Researcher: The target is a DUF2288 domain-containing protein, with this sequence: MSSPQSPEEIKAKLNLETSRIHWHELQTYYARGQVVRVAPELDLLNVAAQLAADNKAQFEHWMSGGQVGEVAPDLARAWYDRNAELWAVVIAPWVLVQDRSGERLH

The starting minibinder is: QKVPLRILLLEMLFILRMKREGELPFVLEPKNEEEYKEKFREYTKKDLKEMFGYSEEEAEEIAEYEAEEAKEFIKKLLQ

In silico complex, binder last:
Amino acid sequence: MSSPQSPEEIKAKLNLETSRIHWHELQTYYARGQVVRVAPELDLLNVAAQLAADNKAQFEHWMSGGQVGEVAPDLARAWYDRNAELWAVVIAPWVLVQDRSGERLH
Amino acid sequence: QKVPLRILLLEMLFILRMKREGELPFVLEPKNEEEYKEKFREYTKKDLKEMFGYSEEEAEEIAEYEAEEAKEFIKKLLQ
């Protein structure tokens, strides 16, 4: 049994598990509603760590501000057309993804 | 015990989808509260069972608690 970890310890563990993945590989997860979009200005590992640490207030803030949310249909289509390469972190059952390219979609 | 964020996120994402589709103002009218709860339960019960492994009874109960916990989030999205 392990004690709750500090956000920094959680982030370090998640950094070892972060991967690059192509959008076509995530289609089953997307169809099931398991993909969570993280805005490029946020630290993906920090977002994942706050989810694992049950930080509801932080997620409410990010989600109401549009920085964390679903992959909207238009974005999903744009990622599909170019088979976008995304950074991904898994906090089961969720797959958090971030487009780090900095490019506008299209 | 309280609903963990990893489960509550299911409802928060559902709410964001409703906002995108123009349906969110409907859910804040007091007369629509039970209709929202029924819609949410119907929409998410399969996911609660399949993604999180809950029984049918557990999924019904959790869907009710999630609907209550997310009310402040819904209000914030419409302000």

Modeller: All the structures and outcomes here come from computation, with no experimental measurement behind them.

Researcher: For predicted binding, is the binder with tyrosine in place of Pro4 an improvement or a regression on the starting design?

Modeller: A large regression. Pro4, in the loop before the binder's first helix, only brushes the target's Asp54 and Lys56, yet with tyrosine no reliable complex is predicted. Proline's rigidity may help set up the helix, or the aromatic ring may be too bulky there. The starting design remains the current lead.

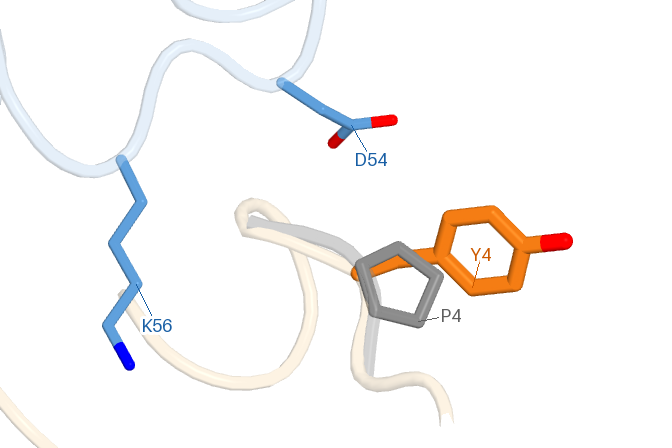
Tyrosine in place of Pro4 near the target's Asp54 and Lys56, with the old side chain gray, the new one orange and target residues blue. Each close-up shows one of several predicted models, with close polar atoms joined by dashes; the text goes by what most predictions agree on, which may be fewer bonds.

Researcher: Is predicted binding enhanced by isoleucine in place of Lys71 together with leucine in place of Lys76?

Modeller: Yes, enhanced. Both sit in the binder's third helix, and position 71 makes no lasting target contact with either side chain. Lys76 rests against the target's Ser64, while leucine reaches Glu60 as well. Binder Val3 loses a backbone hydrogen bond to the target's Lys56. Broader nonpolar packing could explain the gain, but neither mutation can take the credit alone. Both are carried forward in what is now the current lead.

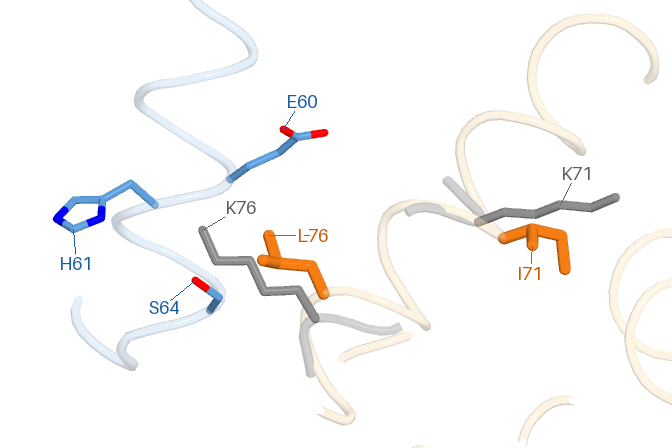
Leucine in place of Lys76 and isoleucine in place of Lys71, with the target's Glu60, His61 and Ser64.

Researcher: Is alanine in place of the binder's Leu77 expected to improve on the current lead?

Modeller: No, it's a step backward. Leu77, at the end of the third helix, lies against the target's Ser64, which alanine hardly reaches. Binder Leu13 gains contact with the target's Glu70, and binder Met51 with Trp94, but these apparently don't make up for the shorter side chain. Leucine stays.

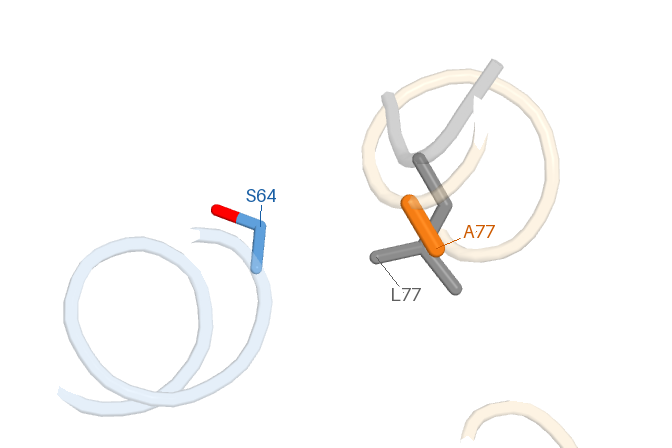
Alanine in place of Leu77, beside the target's Ser64.

Researcher: Do arginine in place of Leu10 and lysine in place of Arg20 make a predicted improvement or a regression?

Modeller: A severe regression, with no dependable binding pose. In the binder's first helix, Leu10 lies against the target's Trp94, while Arg20 forms a salt bridge with Glu70 and touches Pro73. One mutation puts a charge into a hydrophobic contact, and the other keeps its charge but shortens its reach. Either could be responsible, and neither is kept.

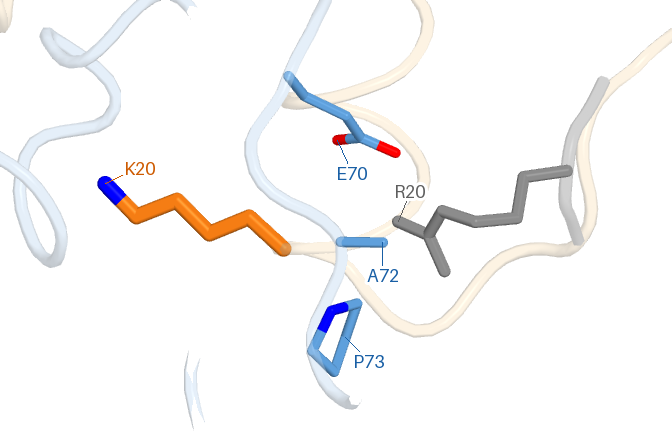
Lysine in place of Arg20, with the target's Glu70, Ala72 and Pro73.

Researcher: Does methionine in place of the binder's Phe73 enhance modelled binding?

Modeller: No, it is greatly diminished. Phe73, in the third helix, presses against the target's Glu60 and Met63, whereas methionine finds no consistent contact. Binder Glu69 also loses its salt bridge to the target's Lys56, and Leu76 leaves Ser64, though Val3 and Leu13 each pick up a contact. The rigid ring probably helps seat this helix in a way a flexible chain cannot.

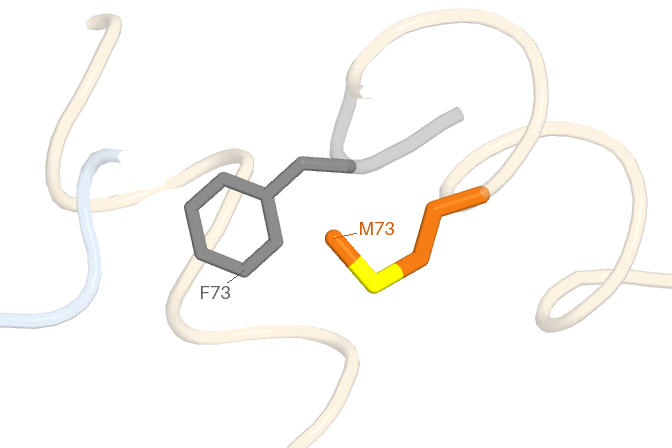
Methionine in place of Phe73, with no target residue near enough to show.

Researcher: Would glutamate in place of the binder's Leu13 be a predicted improvement over the current lead?

Modeller: No, it's a long step backward. Leu13, midway along the first helix, nestles among the target's Met63, Gly69 and Trp94. With glutamate, the binder has no credible placement on the target. Burying a carboxylate in this largely nonpolar patch, close to the target's acidic Glu70, is likely to be costly.

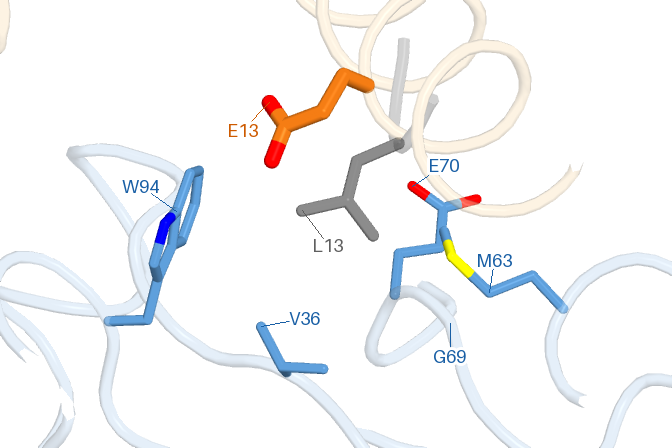
Glutamate in place of Leu13, with the target's Val36, Met63, Gly69, Glu70 and Trp94.

Researcher: Is alanine in place of the binder's Arg20 modelled as an improvement or a regression?

Modeller: A major regression, and the pose becomes uncertain. Alanine can neither pair with the target's Glu70 nor extend toward Pro73 as arginine does. Since this mutation comes alone, it suggests that the long, positively charged side chain anchors this end of the first helix. It doesn't settle whether lysine alone would serve.

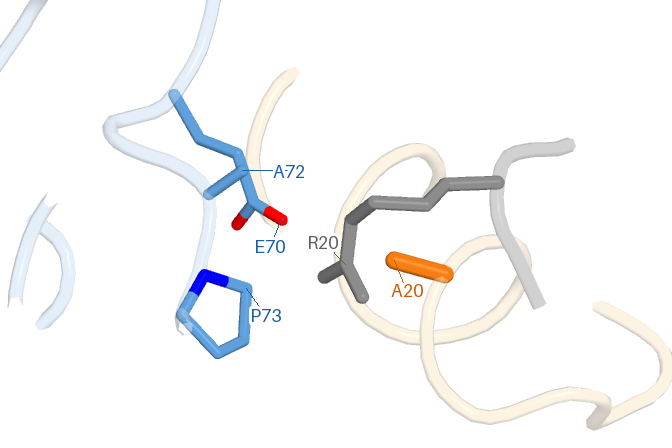
Alanine in place of Arg20, with the target's Glu70, Ala72 and Pro73.

Researcher: Is binding expected to be enhanced by aspartate in place of the binder's Leu9?

Modeller: No, sharply diminished. From the first helix, Leu9 fits into a hydrophobic pocket formed by the target's Leu51, Phe59, Met63 and Trp94. The mutant yields no trustworthy complex. Aspartate is short and charged, so it would presumably underfill the pocket and shed its surrounding water without finding a compensating partner.

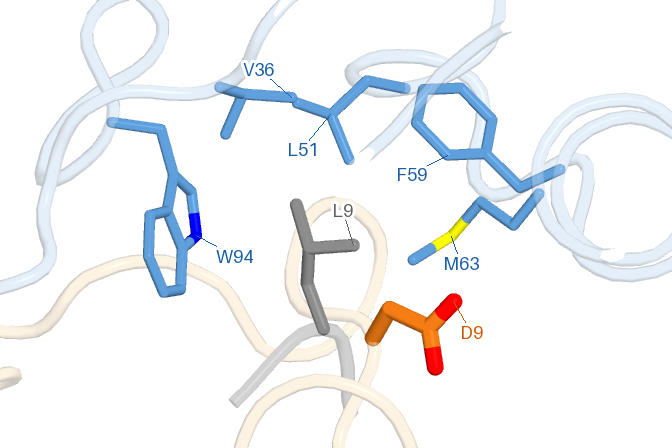
Aspartate in place of Leu9, among the target's Val36, Leu51, Phe59, Met63 and Trp94.

Researcher: Does leucine in place of the binder's Glu69 improve on the current lead in the predictions?

Modeller: No, it falls far behind. Glu69, in the third helix, makes a salt bridge with the target's Lys56, although it also sits near the like-charged Glu60. Leucine removes both the attraction and the repulsion, and no convincing pose remains. The salt bridge seems to be worth more than the repulsion costs.

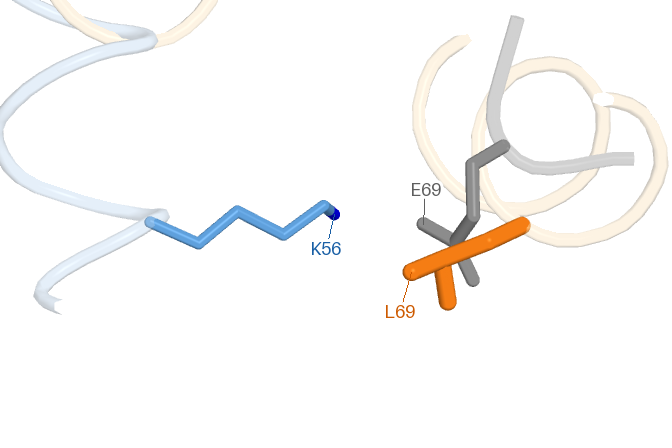
Leucine in place of Glu69, near the target's Lys56.

Researcher: In predicted binding, is valine in place of the binder's Glu11 an improvement or a regression?

Modeller: An improvement. Neither side chain at this first-helix position keeps contact with the target. Elsewhere, binder Met12 loses its contact with the target's Phe59, Arg20 with Pro73, and Leu76 with Ser64, so the contacts don't explain the gain. An effect on the binder's own fold is possible. Val11 joins Ile71 and Leu76 in the current lead.

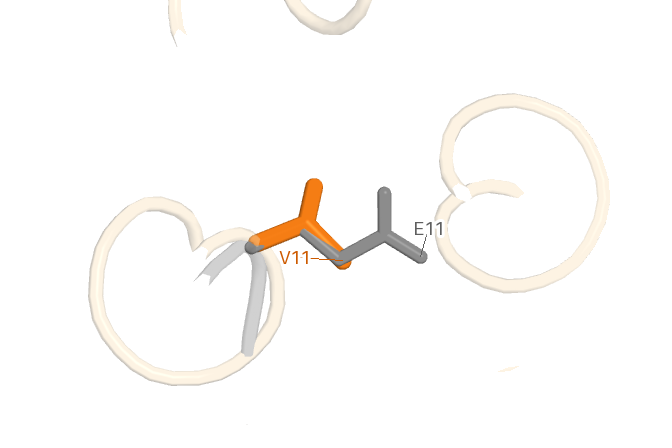
Valine in place of Glu11, with no target residue close enough to draw.

Researcher: Is modelled binding enhanced by methionine in place of Leu9 combined with asparagine in place of Thr44?

Modeller: No, heavily diminished, and the binder cannot be placed with any assurance. Leu9 occupies the pocket lined by the target's Leu51, Phe59, Met63 and Trp94, while Thr44, in the binder's second helix, has no regular target contact. This mutant alone can't tell us which mutation does the damage, and neither is kept.

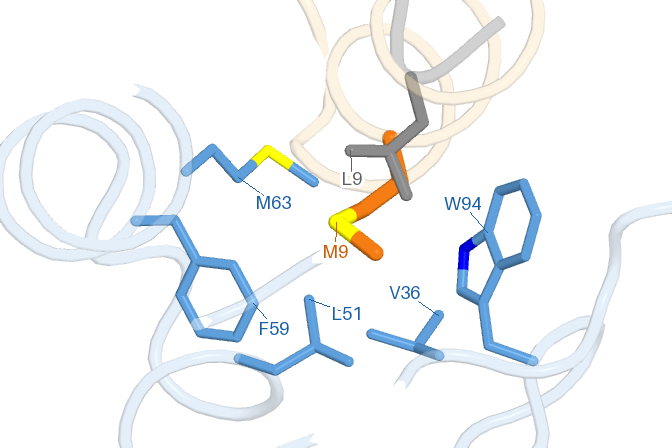
Methionine in place of Leu9, with the target's Val36, Leu51, Phe59, Met63 and Trp94.

Researcher: Is lysine in place of the binder's Glu21 a predicted improvement over the current lead?

Modeller: No, it's on par. Neither residue at this first-helix position engages the target, which may be why reversing the charge matters so little. Binder Arg6 gains a hydrogen bond to the backbone of the target's Ala92, and Arg20 adds packing against Glu70 and Pro73, without a net benefit. The current lead keeps Glu21.

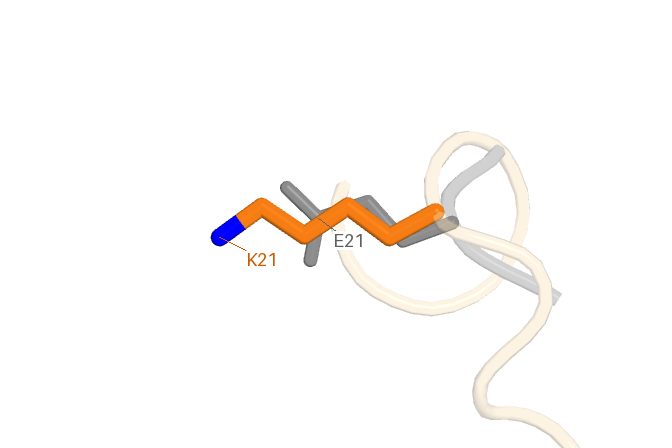
Lysine in place of Glu21, with no target residue nearby to show.

Researcher: Is methionine in place of Leu9, on its own, a computed improvement or a regression?

Modeller: Neither; it performs about equally. Methionine keeps leucine's contacts with the target's Phe59, Met63 and Trp94, and trades Leu51 for Val36. The pocket appears to accept another nonpolar side chain of similar size, which points to the Thr44 mutation as the trouble in the earlier pair. Leu9 stays.

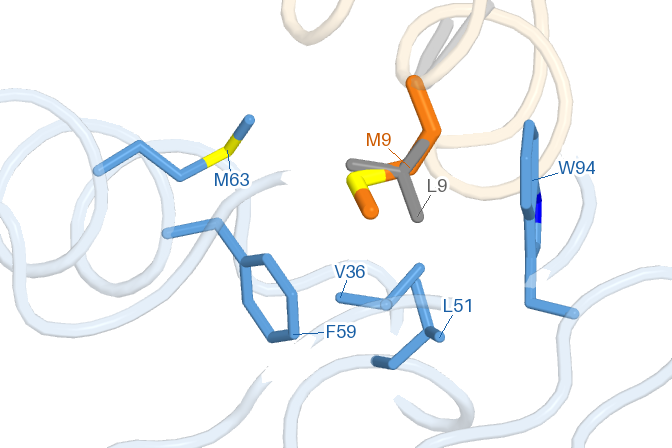
Methionine in place of Leu9, surrounded by the target's Val36, Leu51, Phe59, Met63 and Trp94.

Researcher: Do histidine in place of Arg6 and asparagine in place of Leu13 enhance predicted binding?

Modeller: No, it is much diminished. Binder Arg6, early in the first helix, has a backbone hydrogen bond to the target's Trp94, and histidine still hydrogen-bonds to that residue. Asn13, however, abandons leucine's contacts with Met63, Gly69 and Trp94, instead touching Gly33 and bonding to its backbone. Binder Met12 moves from the target's Glu60 and Met63 to Gly69 and Glu70, suggesting a shifted helix. A polar residue at 13 is a plausible cause, as with glutamate, but histidine may contribute.

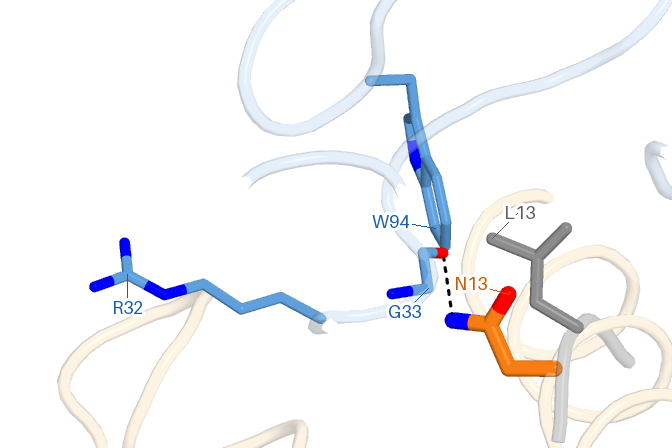
Asparagine in place of Leu13, with the target's Arg32, Gly33 and Trp94.

Researcher: Is asparagine in place of the binder's Thr44, by itself, expected to improve on the current lead?

Modeller: No, it's a big step backward, with no reliable pose. This mutation is therefore enough to account for the earlier pair's predicted loss. Thr44 has no persistent target contact, so the interface offers no explanation. Asparagine may disturb the second helix, which presents binder Met51 and Phe52 to the target's Pro93.

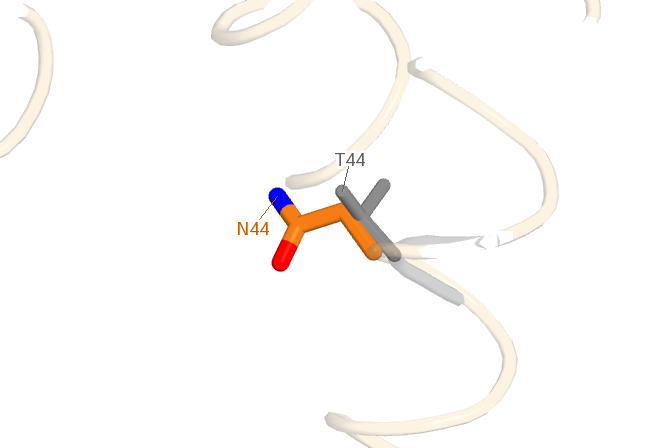
Asparagine in place of Thr44, with no target residue within drawing range.

Researcher: Is isoleucine in place of the binder's Leu8 a predicted improvement or a regression?

Modeller: A steep regression. Leu8, in the first helix, leans on the target's Lys56, and the isoleucine mutant has no well-defined complex. The two are equally large and both nonpolar, so shape is the likely issue. Isoleucine branches next to the backbone, which suits a helix less well and may crowd its neighbours.

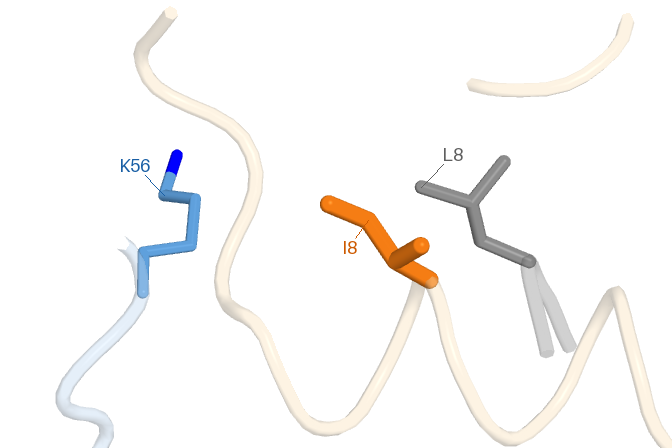
Isoleucine in place of Leu8, beside the target's Lys56.

Researcher: Is computed binding enhanced by asparagine in place of Gln1 plus methionine in place of Leu13?

Modeller: No, essentially unaltered. Gln1, at the binder's tip, just grazes the target's Asp54 and Lys56, and asparagine holds no contact. Met13 retains leucine's partners, Met63, Gly69 and Trp94, and adds Val36 and Glu70. Meanwhile binder Arg17 loses Glu70, Arg20 packs more widely, and Glu69 comes near the target's like-charged Glu60. Position 13 seems to tolerate another hydrophobic chain, though the two mutations aren't separated. Neither is kept.

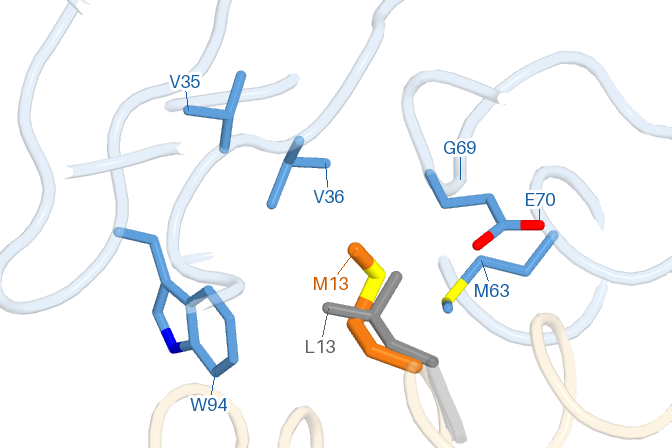
Methionine in place of Leu13, with the target's Val36, Met63, Gly69, Glu70 and Trp94.

Researcher: Which design comes out best overall?

Modeller: The one with valine in place of Glu11, isoleucine in place of Lys71 and leucine in place of Lys76. It is predicted to bind far better than the starting design, with a confidently modelled interface. Its sequence is: QKVPLRILLLVMLFILRMKREGELPFVLEPKNEEEYKEKFREYTKKDLKEMFGYSEEEAEEIAEYEAEEAIEFIKLLLQ

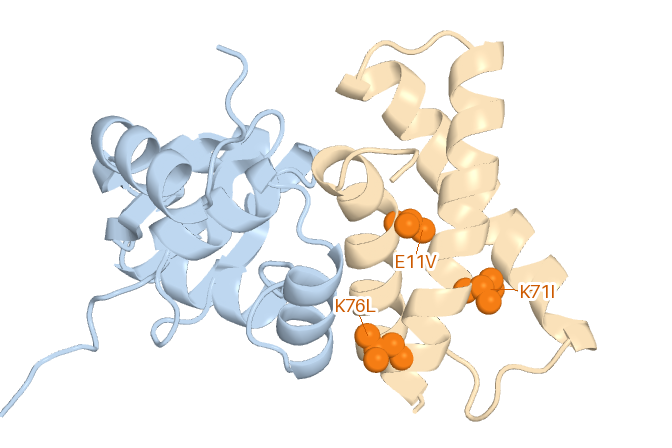
The final complex, with the target pale blue, the binder pale orange and the side chains that differ from the start as orange spheres.

Researcher: What does this target want from a binder?

Modeller: The predictions favor a first helix that lays nonpolar side chains across the target's Leu51, Phe59, Met63 and Trp94. Binder positions 9 and 13 are central, taking leucine or methionine, and are flanked by Leu5, Leu10, Met12 and Leu16. Two salt bridges border this patch, from binder Arg20 to the target's Glu70 and from binder Glu69 to Lys56. Along the target's Glu60 and Ser64, the favored arrangement is an aromatic ring at binder position 73 with leucines at 76 and 77, while binder Met51 and Phe52 cover the target's Pro93.

The predictions argue against charged or polar residues at 9 and 13, removing either salt bridge, shortening Leu77, replacing Phe73 with methionine or putting isoleucine at 8. Positions with little or no target contact need care too, since the modelled complex favors keeping Pro4 and Thr44 and having valine rather than glutamate at 11.